# Tuning a minibinder against an actinomycete oxidoreductase domain

The starting design was an 87-residue minibinder, built from β-strands and a helix, that sat edge-on against an oxidoreductase FAD/NAD(P)-binding domain-containing protein from Actinomycetes. All structures and binding outcomes here were computed, not measured.

Target: MADELPSGAEVEVRGPLGNWFVWRSEQTEPVLLVAGGSGFVPLAAMIRAHREAASRSPFHLLYSVRTPDDVWYRDHLADGDSCLDVRIVYTRQAPPGSTRAPGRLTPDDLDASAAGLQPNSPIYVCGPTGFVESAGDLLLDLGRDPATIRTERFG

Starting design: DNILVIVTSFDFELKSGREVHVFAIAESENELELHIMDKEGRLVAVWREVNGKPTLKVVDREIEVSLEDIKKIVEIALKLVREVLRQ

This is the structural model for those sequences.
């Protein structure tokens, strides 16, 4: 019908309806960041802010990409930040010597990255729609409170 | 050192008719970073304003992002950021 809007026009009517991530440096609870592909880009901004604040809040990053060549900001992830735990998993090709077979996220992946979380720990998930839905389902299956899970998706 | 980070996203149609996805990162109403991406999640352009000095980095020249597009995207992003800050 003539009332249908282009994809971009719908954003103008979506005020406080969308998902969003908010993090404040005063927060001390551990945080889990779950990134699929280029969904890492906005989560990298949160990691940058965490470092700028010299926060002691434990940040855990679980970062799913296709191959090692697709890892964004690799050098910044390897900086040895004692309050940032990074786990990168690969869906198509893992580096030589890897003990995890390539594949989509599993319950074990999330369980390992969530091990240090508190019940109120925020969880930020960002990536393609299918990735976000799958990770969300896995987090709920692991018993995480839906109120702590924030998602941003594309595609 | 009270740092705040807001991340949000929205779809936008460029003047050319091309659809993009925008991630907006804000630490205040006066500090904004925009990552403009195509539908495949590839980076098209980065806009950043720090201390009142905007910069635009064009990553994919095959996708035209005009200054008019940027002004509209910034307006949408700031509206969303203000809504979050009011909560």

Binder residues I3, V5 and V7 made backbone hydrogen bonds with target S25, W23 and F21, pairing the first strand with the target. On the second strand, F23 rested against target P42, C126 and F154. On the third, H35 touched target V41 and E33 formed a salt bridge with target R48.

Each variant was built from the working design, meaning the best so far, and compared with it.

## The sheet face and the helix

Carrying F23D and Q87A, the complex was predicted to be far less stable. The binder had no reliable placement, so no new contacts could be read. Q87, at the C-terminus, had only grazed target W20, making the likelier cause the swap of F23's ring for a charged group against a largely nonpolar patch.

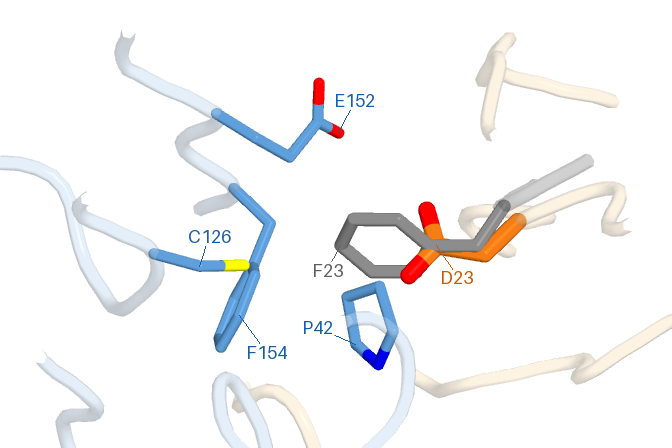
F23D with target P42, C126, E152 and F154, showing the old side chain in gray, the new one in orange and target residues in blue. Only one of the repeated predictions is pictured each time, with dashes for its possible hydrogen bonds; a bond that most other predictions lack is treated as absent in the text.

For I76L, the bottom line was no predicted change in binding. This helix position had brushed target V11, and leucine made no lasting contact, so there was probably little to lose.

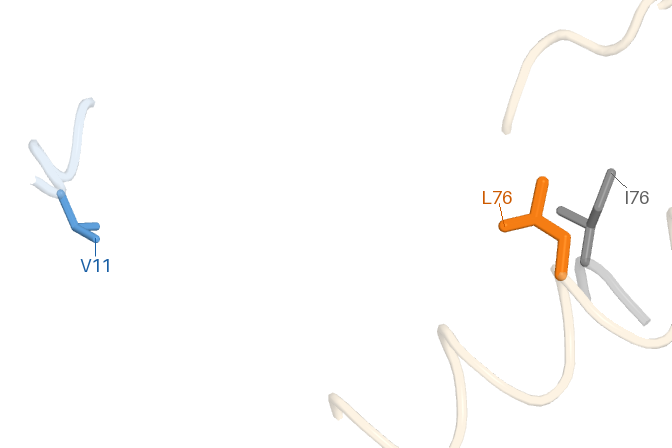
I76L near target V11.

## The N-terminus and the paired strand

Predicted binding after N2V and I25L remained comparable. In the N-terminal loop, valine kept the packing against target E26 but could not keep asparagine's hydrogen bond. On the second strand, residue 25 traded target A45 for P42. The binder shifted, bringing I6 against target V22 and breaking D1's hydrogen bond to target S25; these gains and losses may have canceled.

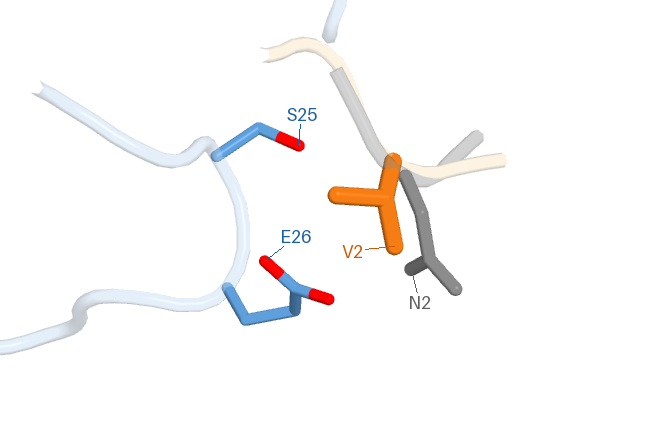
N2V with target S25 and E26, the old binder laid onto the new pose.

The D1M variant was modelled as neither stronger nor weaker. Methionine added a contact with target A53, while the hydrogen bond to target S25, made through the backbone, survived the change of side chain.

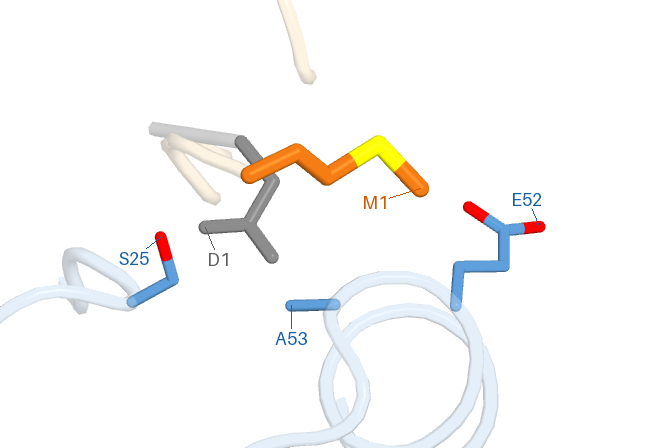
D1M with target S25, E52 and A53.

With V7K, predicted binding was much weaker, and the binder found no dependable position. V7 had packed against target F21 and P42 from the paired strand. A long, charged lysine would probably be costly to bury there.

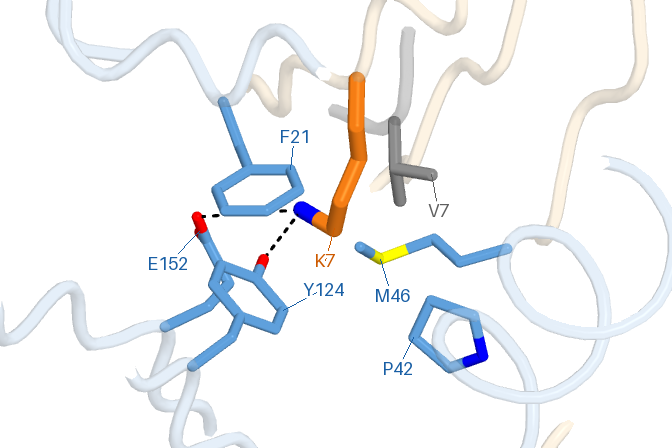
V7K with target F21, P42, M46, Y124 and E152.

The predicted effect of I3E and V5I was negative. Both kept their backbone pairing, and the larger I5 reached target W23 and M46 as well as A49. Glutamate lost isoleucine's packing against target E52, and D1 lost its hydrogen bond, though binder E27 gained a salt bridge to target R48. Repulsion between E3 and target E52 is plausible, but neither substitution was tested alone.

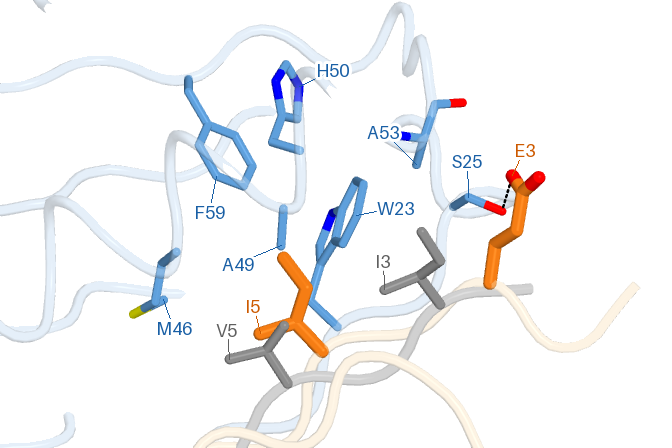
I3E and V5I with target W23, S25, M46, A49 and A53.

Carrying V7F and Q87V, the modelled complex appeared less stable. The ring kept valine's contacts and extended to target C126 and E152, while residue 87 left target W20 and binder I6 and L80 met it. The added contacts do not explain the decline, though the bulky ring may have strained the fit.

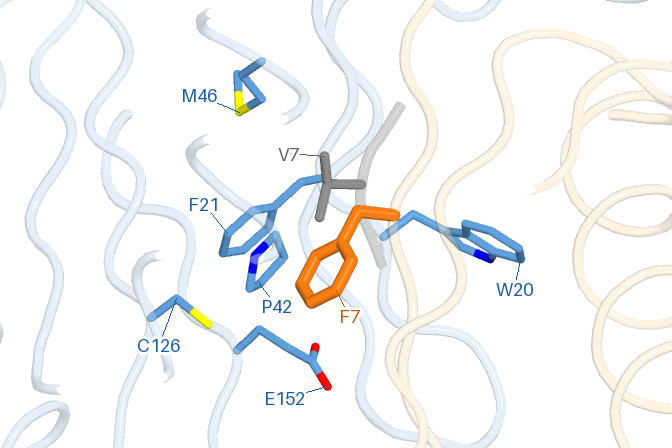
V7F with target W20, F21, P42, M46, C126 and E152.

V7L left predicted binding unaffected. Leucine held target F21 and P42 and added M46 and E152, while binder I25 also reached target P42. There seemed to be room for a somewhat larger aliphatic group, but no reward for it.

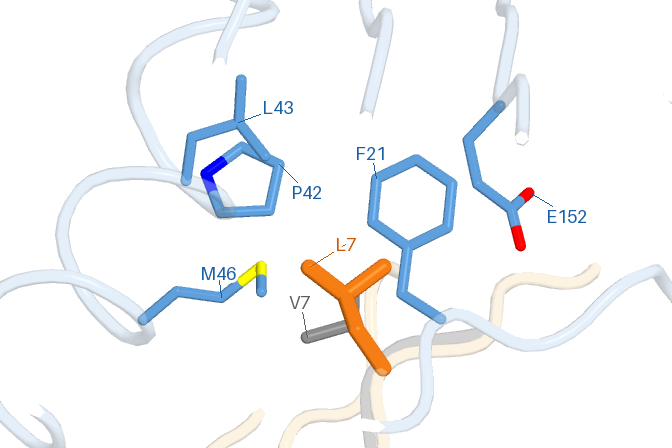
V7L with target F21, P42, L43, M46 and E152.

## The helix, the strands and their loops

Predicted binding after L80H improved. Neither leucine nor histidine at this helix position touched the target consistently. Binder I25 gained packing on target P42, but it had done so with V7L to no benefit, so the contacts leave the result unexplained. L80H joined the working design.

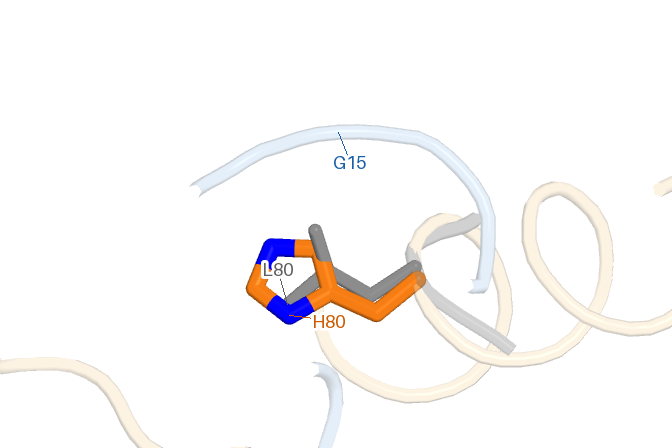
L80H near target G15.

The variant with L4V and V7I was predicted to be the weaker binder. Shortening residue 4 kept target R24 but gave up V22, whereas I7 had the same partners as valine. Despite some new packing elsewhere, binder V84 left target W20, and H21 lost a hydrogen bond it had in the working design to the backbone of target R153. The shorter reach at position 4 may have mattered, though V7I cannot be excluded.

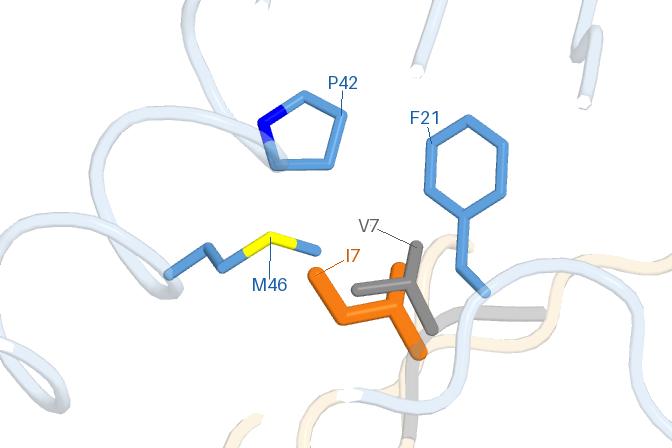
V7I with target F21, P42 and M46.

With V5S and F23H, computed binding was far weaker, and no trustworthy arrangement emerged. V5 had paired with target W23, and F23 had covered target P42, C126 and F154. Serine favors strands less than valine, and histidine is more polar than phenylalanine, so either could have contributed.

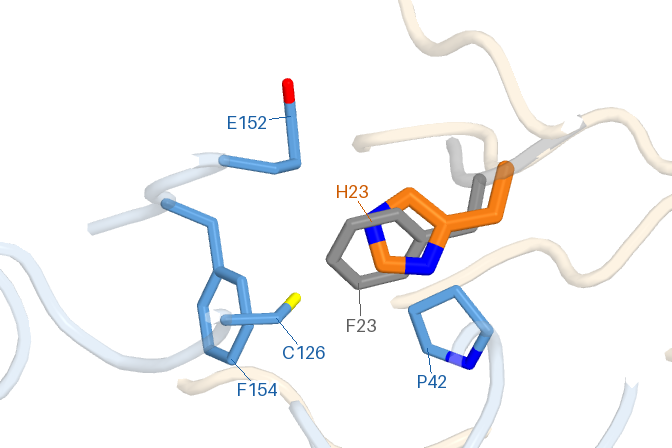
F23H with target P42, C126, E152 and F154.

The predicted effect of D1N and G41S was neutral. N1 only skimmed target S25 and A53, without the earlier hydrogen bond. In the loop after the third strand, residue 41 exchanged a backbone hydrogen bond to target S38 for packing on target F154. H21's bond to target R153 also went, suggesting that these peripheral bonds were not essential.

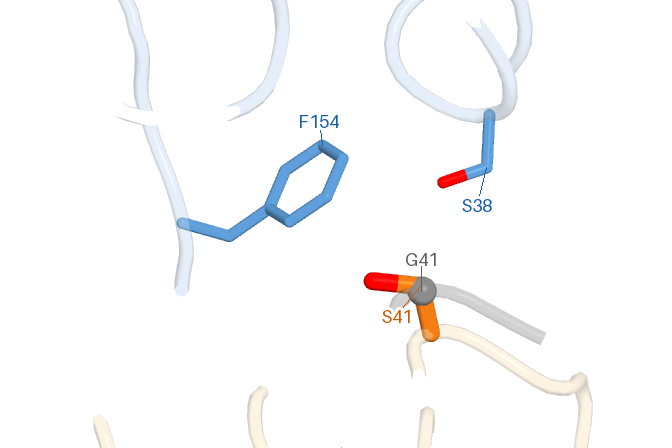
G41S with target S38 and F154.

Carrying V7S and T8G, the modelled complex appeared as stable as the working design. Serine kept the backbone bond to target F21 and the contact with P42, but no longer packed on F21. Residue 8 grazed target W20 and E152 before and after. New packing by binder V5 and I6 may have offset lost contacts at H21 and V84. Position 7 apparently could accept a small polar group, at least beside glycine.

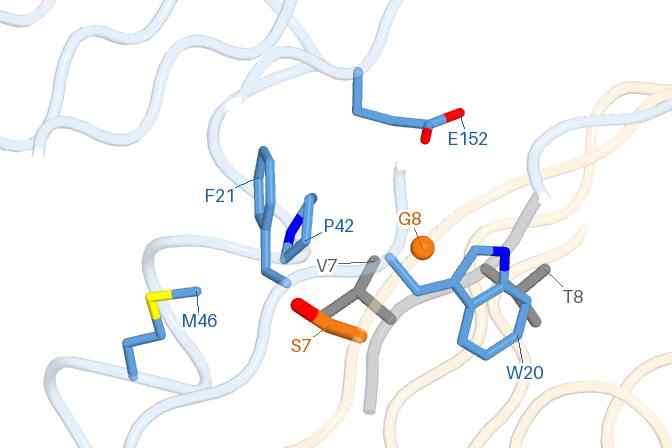
V7S and T8G with target W20, F21, P42, M46 and E152.

The verdict on R61K was no predicted change. It preserved the positive charge at a loop position where neither residue engaged the target.

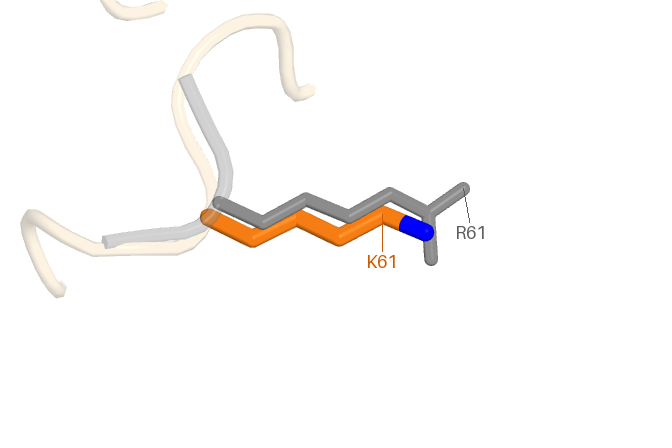
R61K, with no target residue close enough to draw.

Binding after D1N and L4M was predicted to improve. N1 retained the backbone bond to target S25, and M4 lay against target V22 and R24, as leucine had. Binder V5 gained packing on target M46, and Q87 on target W20. Flexible methionine may have let the strand settle better; D1N had brought no gain alongside G41S, although that does not isolate L4M. Both were carried forward.

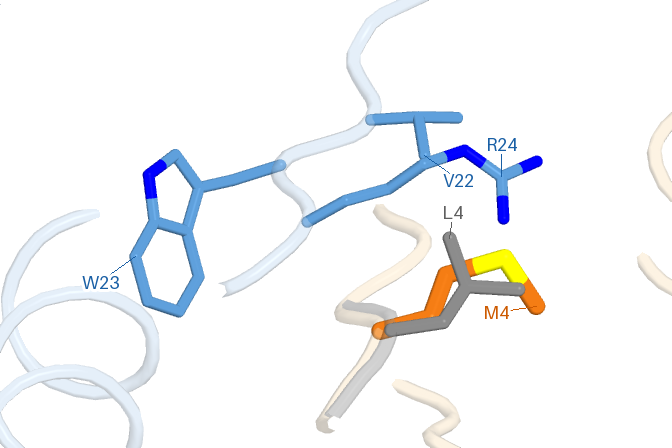
L4M with target V22, W23 and R24.

The variant with I3V and V84I was modelled as neither stronger nor weaker. V3 kept its hydrogen bonds to target S25 and its packing on A53, trading E52 for A49. In the helix, I84 still met target W20, though Q87 slipped away. Both sites seemed to tolerate exchanges between branched, nonpolar residues.

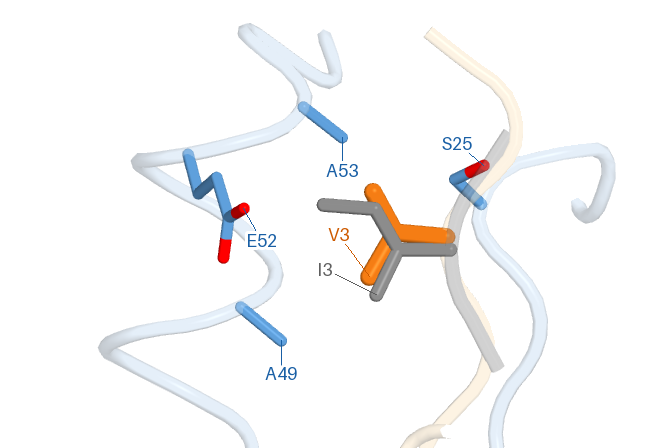
I3V with target S25, A49, E52 and A53.

## Across the sheet face

With S9G and H35Y, predicted binding was stronger. Glycine still hydrogen-bonded to target E152, now through its backbone, and tyrosine packed on target V41 as histidine had. Binder Q87 lost its packing on target W20. A larger ring might cover V41 better, or glycine might relax the first strand, but the contacts cannot separate these explanations. Both entered the working design.

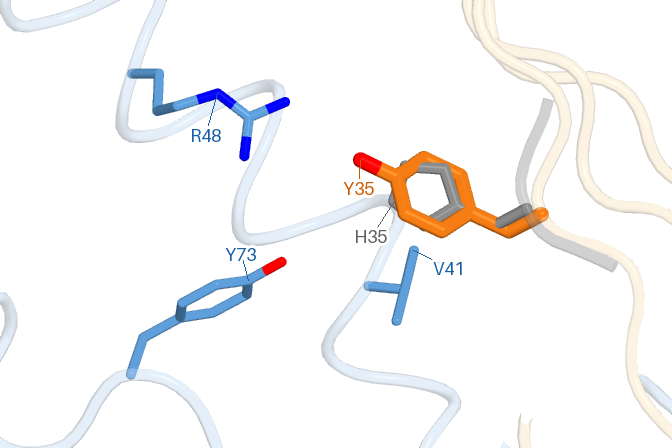
H35Y with target V41, R48 and Y73.

The predicted effect of F23I and Q87K was negative. Isoleucine still touched target P42 and F154 but no longer reached C126, and lysine lost glutamine's faint contact with target W20. A smaller nonpolar residue probably filled the patch less completely than the ring, although Q87K may share responsibility.

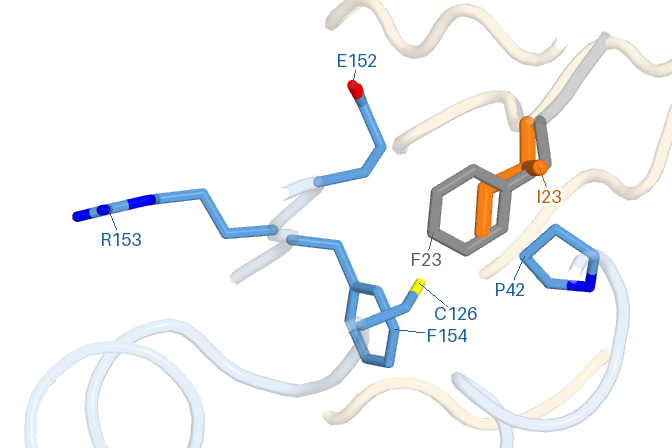
F23I with target P42, C126, E152, R153 and F154.

## What this target wants

The best design combined D1N, L4M, S9G, H35Y and L80H. It was predicted to bind far better than the start, with a confidently modelled interface.

Final design: NNIMVIVTGFDFELKSGREVHVFAIAESENELELYIMDKEGRLVAVWREVNGKPTLKVVDREIEVSLEDIKKIVEIALKHVREVLRQ

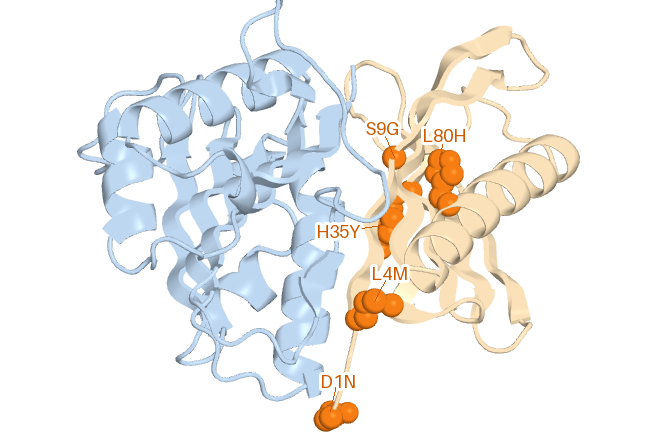
The final complex, with the target in pale blue, the binder in pale orange and side chains that differ from the start as orange spheres.

The predictions favor a strand whose positions 3, 5 and 7 pair through the backbone with target S25, W23 and F21. They support isoleucine or valine at 3, valine at 5, and methionine across target V22 and R24 at 4. Position 7 accepted valine, leucine or, beside G8, serine. Lysine there is the clearest thing to avoid, while phenylalanine and isoleucine appeared only in weaker double variants.

Across the sheet, the predictions favor phenylalanine at 23 against target P42, C126 and F154. Every replacement accompanied a predicted loss, largest for the polar ones, though each came with a second substitution. The same caveat applies to avoiding glutamate at 3, serine at 5 and changes to Q87.

Around this core, the favored design has an aliphatic residue at 25, tyrosine at 35 over target V41 together with glycine at 9, and a branched nonpolar residue at 84 against target W20. It retains the untested salt bridge from E33 to target R48, and carries histidine at 80, whose predicted benefit came without a steady contact of its own.